# Side-chain changes at the interface between a nanobody and an Spx/MgsR regulator

An arginine on a helix, offering both a positive charge and a long aliphatic stem, was the most distinctive residue of the site studied here. It belonged to an Spx/MgsR family transcriptional regulator from Limosilactobacillus, whose sequence as used may represent a single domain. The binder was a 121-residue nanobody (VHH). All structures and binding effects were computed rather than measured.

Target sequence: MILLYISVNSSSCRKARLWFNDHHISFTEHNVTSEGISRKQLLRIMGKTVNGTSDILCTRSNAYKSLKIRVNNLSFNDFVSLICRIPELLKTPIILTNDSIQIGFNQDEIRSFIPHNIRAEEIMDLERKSVV

Starting nanobody: QVQLVESGGGLVQAGGSLRLSCAASGRTDDIFAMGWFRQAPGKEREFVAVVYWESGSTDYAHSVKGRFTISRDNAKNTVYLQMNSLKPEDTAVYYCAVRSFGPDPSLEQYWGQGTQVTVSS

A model of the two together, with the target as the first chain:
């Protein structure tokens, strides 16, 4: 099962949603803007990242710019509390499975979510279409 | 919507100690961090110390590390600054600050009125 964590008014989140729909890949959405994010959900996300806090922090957001604190100096528990109370600090989209995570939209990396059997059929379709 | 009252400032000789207190009142159930800043005459306000409310983790300006200790009493919504081995360079107005969560998801900052610390040679 693919979990898609999204925020409102995000072009990257819209692109990710359209990409999965265009490829007929099922997913469940979680809107962090309207629903927030729980500590348990955030811990699951952070447990799959390479660099923890720096991977998930949306430094371009107005919420981040108005913080005026050094987030890198926070303890893990203080950082988690901050994100749960201010979900706009979370970088979106986040694409999560049992085995993998992708943070942000990347058209090349997102292809890793295509199931093996569908990927083989997609390649065969592309070969037929590209016969000039 | 958070009020801060500092106390404990005064005049002390170099090498002496002082303990500052800052009590928060008003909406105190959303405190993220409390801390101290200071401003010497003709200088910009500078960071001194902070304690994060949930974890109790602390951080210090390099110039005070090892001499000053920040602590909290969550039940009284109060932060303390124990200042040891005071130097004339520590002379400043010391301001308490609080970072708290606002109603639109944001961190807001409130300041106390300041308390004077004077360290004589």
């Amino acid at each position: 099962m693919i979990l898609l964590y999204i925020s409102v008014n995000s072009s990257s989140c819209r692109k990710a949603r359209l990409w999965f729909n265009d490829h007929h890949i099922s997913f469940t959405e979680h809107n962090v803007t309207s629903e927030g994010i729980s500590r348990k959900q955030l811990l699951r996300i952070m447990g799959k990242t390479v660099n923890g806090t720096s991977d998930i922090l949306c430094t371009r957001s107005n919420a981040y710019k108005s913080l005026k604190i050094r987030v890198n100096n926070l303890s893990f528990n203080d950082f988690v509390s901050l994100i749960c109370r201010i979900p706009e600090l979370l970088k979106t989209p986040i694409i999560l499975t049992n085995d993998s995570i992708q943070i942000g939209f990347n058209q090349d990396e997102i292809r890793s979510f295509i199931p093996h059997n569908i990927r083989a059929e997609e390649i065969m379709d592309l070969e037929r279409k590209s016969v000039v | 919507q958070v009020q801060l009252v500092e106390s404990g400032g005064g005049l002390v000789q170099a090498g002496g100690s002082l303990r500052l207190s800052c009590a928060a009142s008003g909406r105190t159930d959303d405190i993220f961090a409390m801390g101290w800043f200071r401003q010497a005459p003709g200088k910009e306000r500078e960071f001194v110390a902070v304690v994060y409310w949930e974890s109790g983790s602390t951080d210090y300006a390099h110039s005070v590390k090892g001499r000053f200790t920040i602590s909290r009493d969550n039940a009284k919504n109060t932060v303390y600054l124990q200042m040891n081995s005071l130097k004339p360079e520590d002379t400043a107005v010391y301001y308490c600050a609080v970072r708290s969560f606002g109603p639109d998801p944001s961190l807001e900052q409130y300041w106390g009125q300041g308390t004077q610390v004077t360290v004589s040679s």

Numbering is sequential along each chain and follows no antibody scheme. In the starting model, that arginine, target Arg85, formed a salt bridge with nanobody Asp30. Nearby, target Leu67, Ile69, Leu74, Leu82 and Ile86 presented a nonpolar surface to the binding loops CDR1, CDR2 and CDR3. Every change was made in the nanobody, and each design was compared with its parent, the best design up to that point.

## 1. Phe32→Arg/Asp59→Phe

With the starting nanobody as the baseline, Phe32→Arg/Asp59→Phe lowered predicted affinity. In CDR1, Phe32 had rested against target Ile69, Leu74 and Leu82, while Asp59 in CDR2 had hydrogen-bonded to target Asn73. The variant could not be placed reliably. A charge on the nonpolar patch and the loss of a hydrogen-bonding group were both plausible, but inseparable, causes.

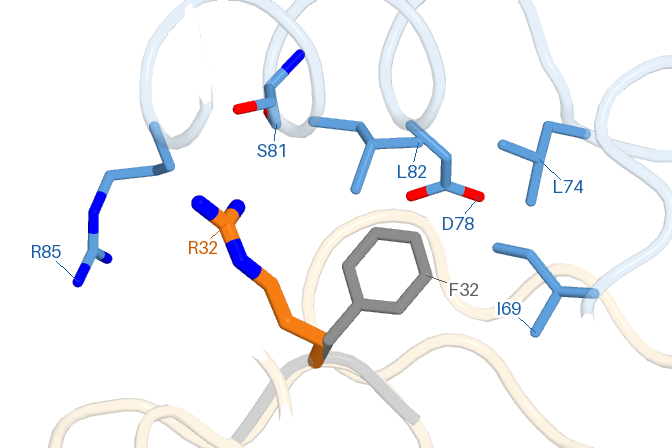
Phe32→Arg is overlaid on the parent pose near target Ile69, Leu74 and Leu82, with the old side chain gray, the new one orange and target residues blue. The close-ups each come from a single predicted structure, whose polar contacts are dashed; a bond that most other predictions lack is treated as absent in the text.

## 2. Phe101→Tyr/Pro105→Glu

For Phe101→Tyr/Pro105→Glu, both in CDR3, the computed binding verdict was unfavorable. Phe101 had lain against target Leu82, Arg85 and Ile86, and Pro105 had grazed target Arg85, Ile86 and Glu88. No dependable binding mode emerged. The new glutamate may have been repelled by target Glu88, although the tyrosine could equally have been responsible.

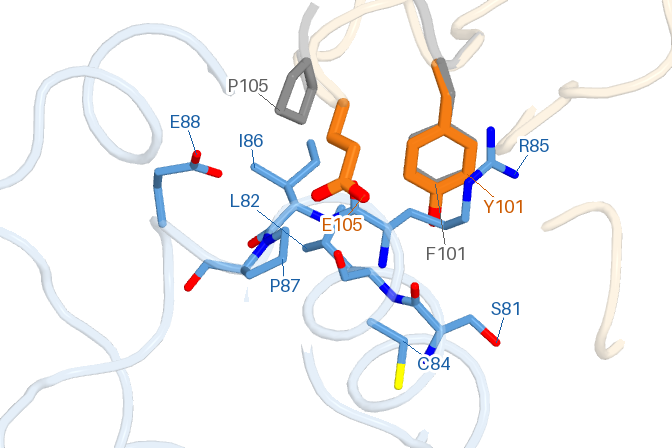
Phe101→Tyr/Pro105→Glu is overlaid on the parent pose beside target Leu82, Arg85, Ile86 and Glu88.

## 3. Tyr52→Ser

Variant Tyr52→Ser behaved as a compromised binder in the predictions. The CDR2 tyrosine had covered target Leu74 and Asp78, and without it the pose became uncertain. Serine retained a hydroxyl but was probably too short to replace the surface buried by the ring.

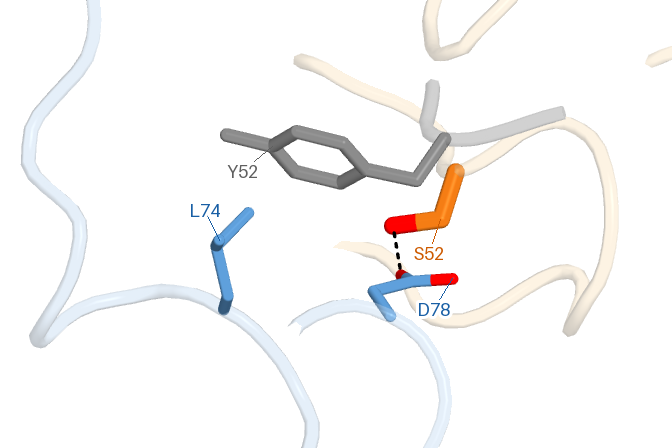
Tyr52→Ser is shown with target Leu74 and Asp78.

## 4. Ser55→Asn

Relative to the parent, Ser55→Asn reduced modelled affinity. Ser55 in CDR2 had donated a hydrogen bond to target Asp78. Asparagine can also donate, though with a different reach and geometry. Because the variant had no well-defined pose, the contacts left the loss unexplained.

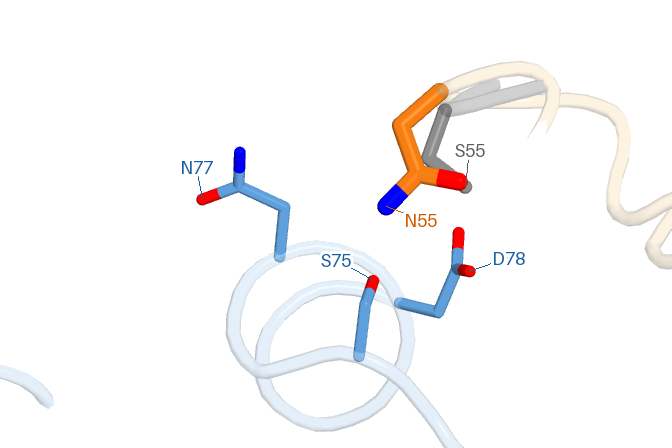
Ser55→Asn is overlaid on the parent pose near target Ser75, Asn77 and Asp78.

## 5. Phe101→Tyr

For Phe101→Tyr alone, the predicted effect on binding was unfavorable. The phenylalanine had contacted target Leu82, Arg85 and Ile86, whereas the tyrosine variant gave no trustworthy complex. The added hydroxyl may have been costly to accommodate on this largely nonpolar surface, at least in this parent.

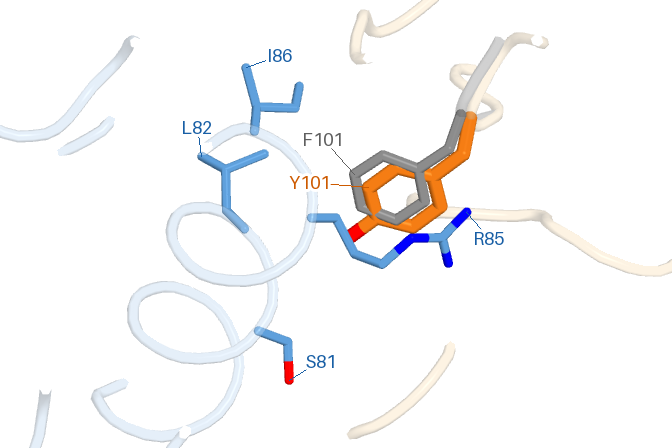
Phe101→Tyr is shown with target Leu82, Arg85 and Ile86.

## 6. Leu107→Trp

Variant Leu107→Trp was modelled as a poorer binder than the parent. Leu107 in CDR3 had met target Leu67, a natural pairing of aliphatic side chains. With tryptophan, the nanobody's placement was unresolved, suggesting that shape mattered here as well as hydrophobicity.

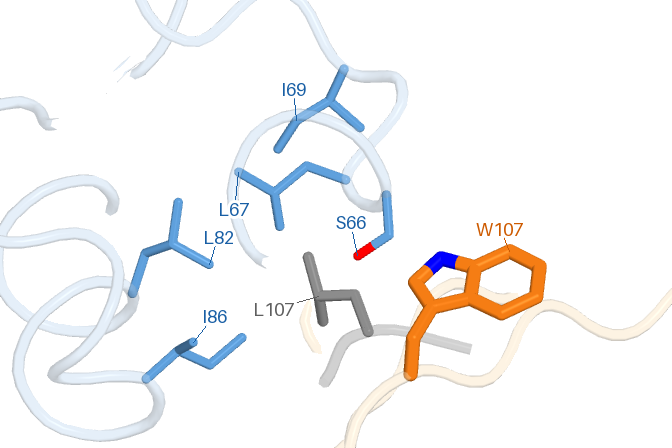
Leu107→Trp is overlaid on the parent pose near target Leu67, Ile69 and Ile86.

## 7. Asp30→Glu/Pro105→Arg

Against the parent, Asp30→Glu/Pro105→Arg raised predicted affinity. Glu30 in CDR1 preserved the salt bridge to target Arg85. Where proline had made only glancing contact, Arg105 formed a salt bridge with target Glu88, leaned on target Pro87 and hydrogen-bonded to the backbone of target Thr33. Nanobody Phe32 also gained contact with target Asp78.

The arginine's length and charge suited this acidic edge, although the design did not separate its contribution from that of Glu30. Both changes were carried forward.

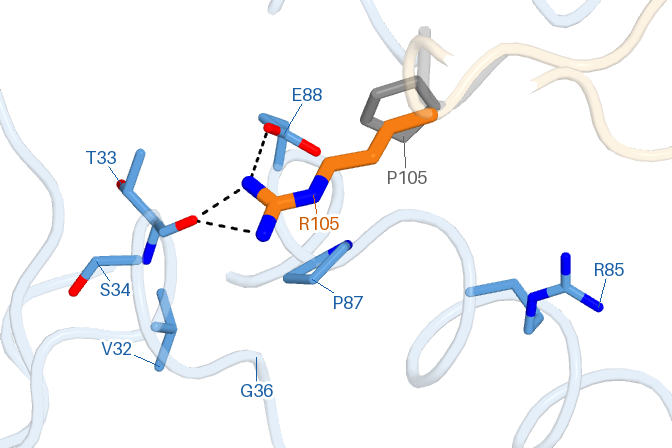
Pro105→Arg is shown with target Thr33, Pro87 and Glu88.

## 8. Glu30→Ser/Ser55→Trp

For Glu30→Ser/Ser55→Trp, the computed verdict was strongly unfavorable. The changes removed the carboxylate paired with target Arg85 and the hydroxyl bonded to target Asp78, and no convincing pose remained. Lost polar contacts or the bulk of the indole might each have contributed.

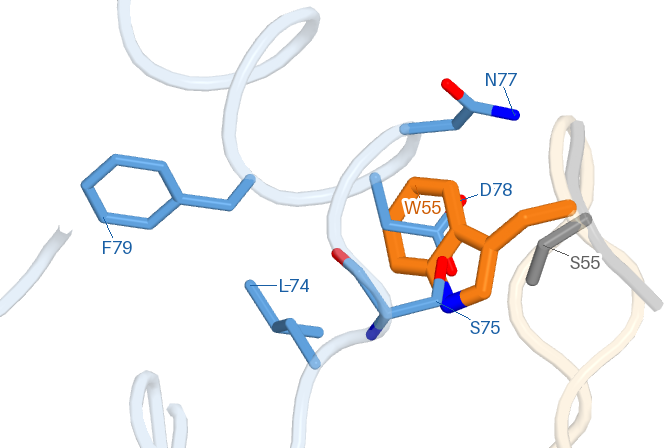
Ser55→Trp is overlaid on the parent pose near target Ser75, Asn77 and Asp78.

## 9. Ser57→Gln/Leu107→Ile

Variant Ser57→Gln/Leu107→Ile behaved as a severely compromised binder in the calculations. Ser57 in CDR2 had only brushed target Ser75 and Asp78, while Leu107 had fitted against target Leu67 and Ile69. The variant's orientation was indeterminate. Glutamine might have crowded the interface, or the β-branch of isoleucine might have spoiled the nonpolar fit.

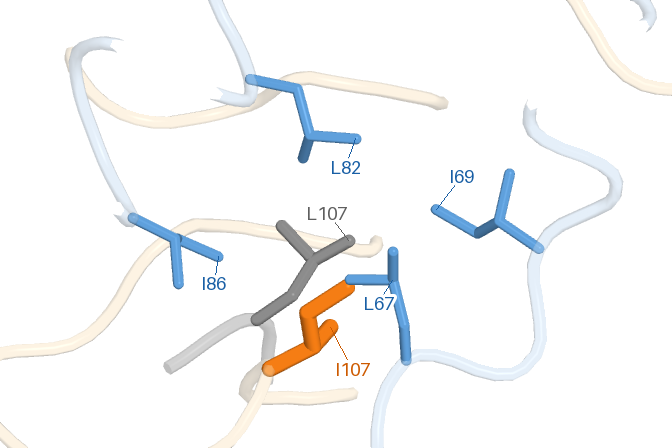
Leu107→Ile is overlaid on the parent pose near target Leu67, Ile69, Leu82 and Ile86.

## 10. Phe32→Leu/Phe101→Ala

Taking the parent as the baseline, Phe32→Leu/Phe101→Ala sharply lowered expected affinity. Phe32 had covered target Ile69, Leu74, Asp78 and Leu82, and Phe101 had continued across target Leu82, Arg85 and Ile86. No credible complex was obtained with the smaller residues. Together they probably left the hydrophobic center underfilled, though neither was tested alone.

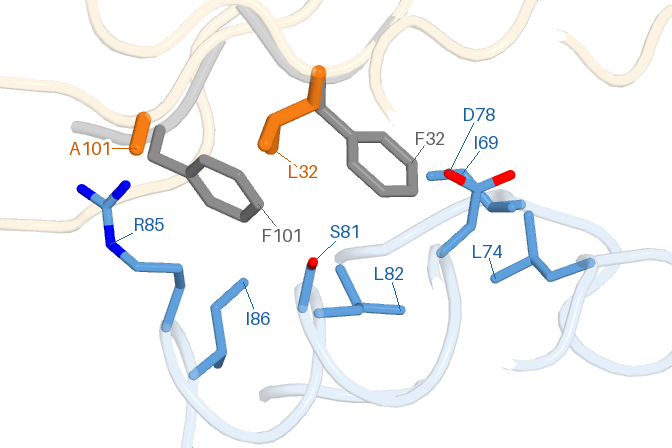
Phe32→Leu/Phe101→Ala is overlaid on the parent pose with target Ile69, Leu74, Leu82, Arg85 and Ile86.

## 11. Glu30→Ser/Phe101→Tyr

For Glu30→Ser/Phe101→Tyr, the predicted binding verdict was essentially neutral. Ser30 gave up the salt bridge and scarcely reached target Arg85, while Tyr101 kept the contacts with target Leu82, Arg85 and Ile86. Nanobody Phe32 lost contact with target Asp78, but a like-charge approach between that aspartate and nanobody Glu54 also disappeared.

The salt bridge thus appeared dispensable here, which cast suspicion on the tryptophan in design 8. Tyrosine, harmful in design 5, was tolerated, perhaps because Arg105 now steadied CDR3. The parent was retained.

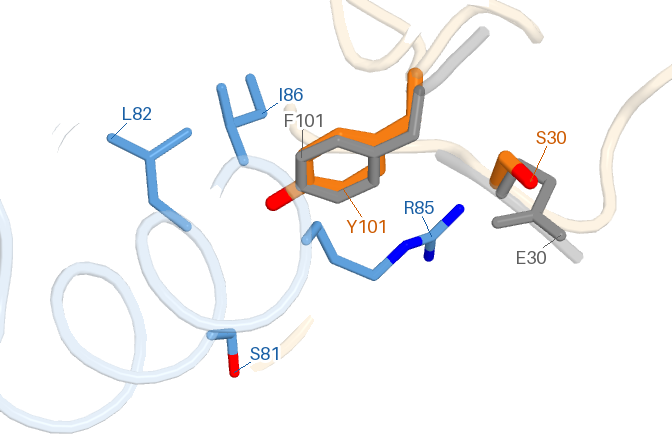
Glu30→Ser/Phe101→Tyr is shown with target Leu82, Arg85 and Ile86.

## 12. Arg105→Met

Variant Arg105→Met was predicted to be a weaker binder. Methionine merely skimmed target Arg85, Ile86 and Pro87, forfeiting the salt bridge to target Glu88 and the hydrogen bond to the backbone of target Thr33. Since methionine is also long and flexible, this single change pointed to the guanidinium group as the valuable feature.

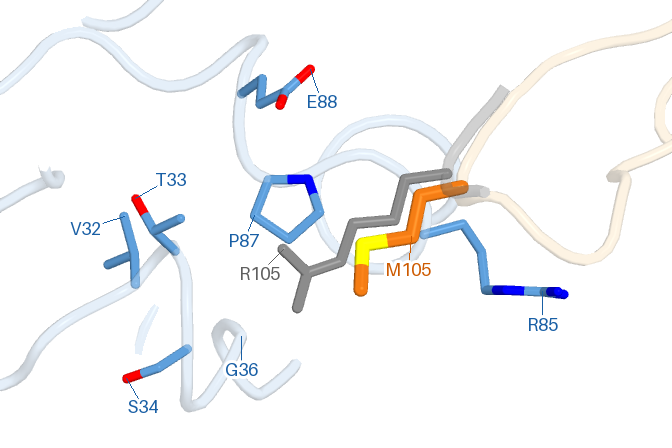
Arg105→Met is shown with target Thr33, Arg85, Pro87 and Glu88.

## 13. Arg99→His

Compared with the parent, Arg99→His increased computed affinity. Arg99 in CDR3 had hydrogen-bonded to the backbone of target Leu67. His99 bonded instead to the backbone of target Lys68 and nestled against that lysine and target Ile69. Nanobody Gln109 also gained contact with target Lys68, and nanobody Glu54 no longer lay close to the like charge of target Asp78.

A compact, mostly neutral ring plausibly suited the lysine's neighborhood better than another positive charge. His99 was carried forward.

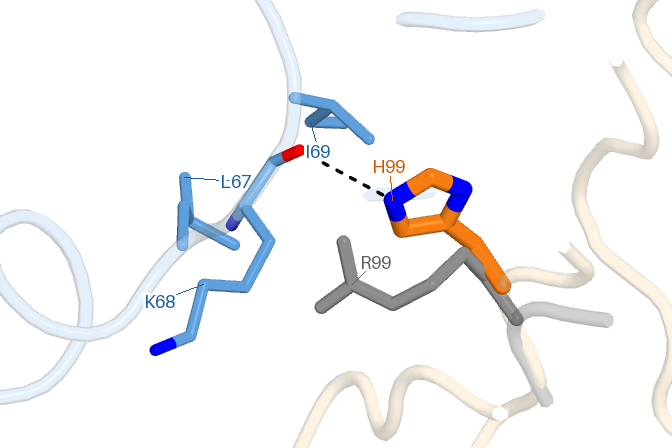
Arg99→His is shown with target Leu67, Lys68 and Ile69.

## 14. Tyr52→Lys/His99→Asp

For Tyr52→Lys/His99→Asp, the modelled effect was highly unfavorable. Tyr52 had rested on target Leu74 and Asp78, and His99 had engaged target Lys68 and Ile69. Although each new charge was opposite to a nearby target charge, no reliable pose was found. Any attraction was presumably outweighed by the loss of ring contacts or the cost of desolvating charges.

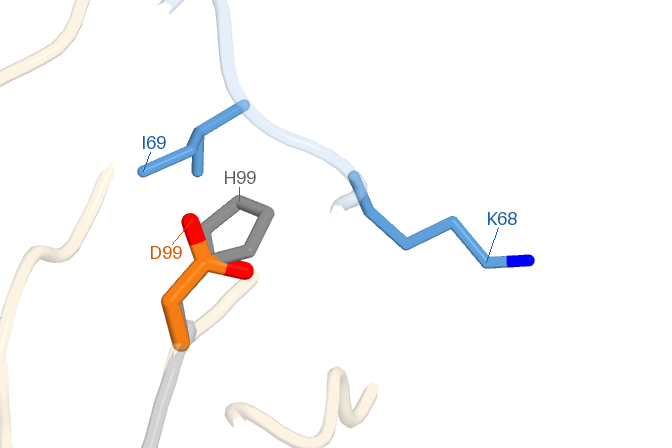
His99→Asp is overlaid on the parent pose beside target Lys68 and Ile69.

## 15. Ser55→Phe/Gly102→Thr

Variant Ser55→Phe/Gly102→Thr behaved as an improved binder in the predictions. Phe55 exchanged the serine's hydrogen bond to target Asp78 for contact with target Asn77. Nanobody Ser57 took over hydrogen bonding to the aspartate, while nanobody Phe32 lost contact with it. Position 102 in CDR3 made no persistent target contact before or after.

The ring may have added useful surface while threonine restrained the loop, but neither effect was isolated. Bulk alone evidently could not explain the earlier losses involving position 55. Both changes were carried forward.

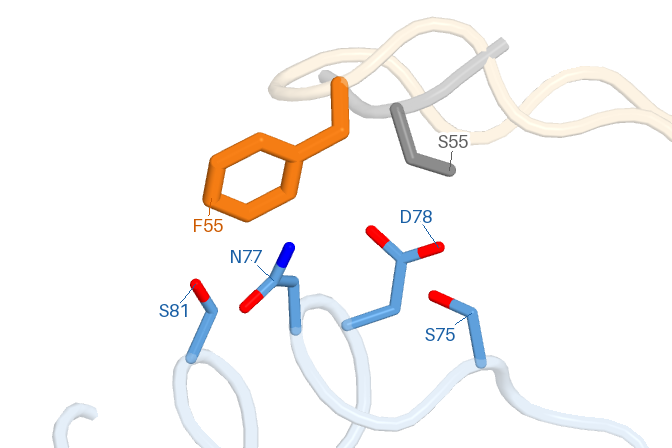
Ser55→Phe is shown with target Ser75, Asn77, Asp78 and Ser81.

## 16. Phe101→Trp/Leu107→Phe

With the parent as the baseline, Phe101→Trp/Leu107→Phe greatly lowered predicted affinity. Phe101 had fitted target Leu82, Arg85 and Ile86, and Leu107 had adjoined target Leu67 and Ile69. Enlarging both left the binding mode undefined, possibly by overfilling the interface, and the parent was kept.

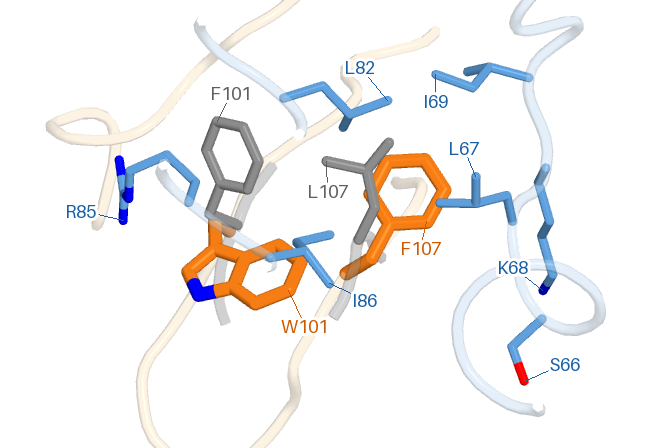
Phe101→Trp/Leu107→Phe is overlaid on the parent pose with target Leu67, Ile69, Leu82, Arg85 and Ile86.

## The final design and the preferences of the site

Design 15 was the best overall, with a confidently modelled interface and far better predicted binding than the starting nanobody. It carried Asp30→Glu/Ser55→Phe/Arg99→His/Gly102→Thr/Pro105→Arg.

Final nanobody: QVQLVESGGGLVQAGGSLRLSCAASGRTDEIFAMGWFRQAPGKEREFVAVVYWEFGSTDYAHSVKGRFTISRDNAKNTVYLQMNSLKPEDTAVYYCAVHSFTPDRSLEQYWGQGTQVTVSS

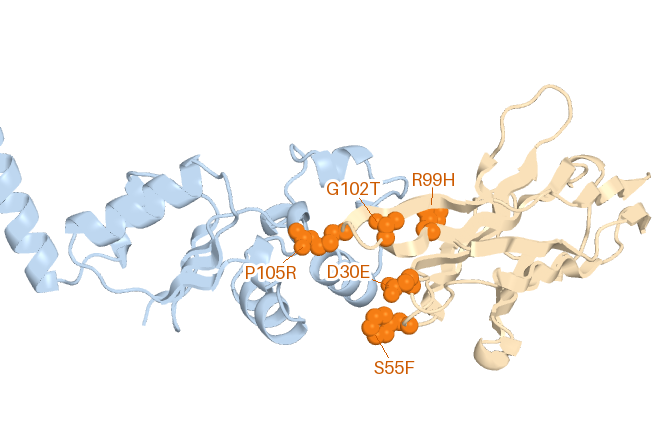
The final complex is shown with the target pale blue, the nanobody pale orange and the side chains that differ from the start as orange spheres.

The predictions favored a closely fitted nonpolar center. This comprised nanobody Phe32 against target Ile69, Leu74 and Leu82; Tyr52 over target Leu74 and Asp78; Phe101 against target Leu82, Arg85 and Ile86; and Leu107 beside target Leu67 and Ile69. Tyrosine at position 101 was tolerated in only one background.

Around this center, single changes supported arginine at nanobody position 105, paired with target Glu88, and histidine at 99, beside target Lys68. Phe55 against target Asn77 was favored together with Thr102, with nanobody Ser57 and Glu54 hydrogen-bonding to target Asp78 and Ser81, respectively. Nanobody Glu30 complemented target Arg85 but did not appear essential.

The predictions argued against shrinking the central rings, replacing them with charged residues, enlarging Leu107 or removing the positive charge at 105, although several of these cautions rested on paired changes.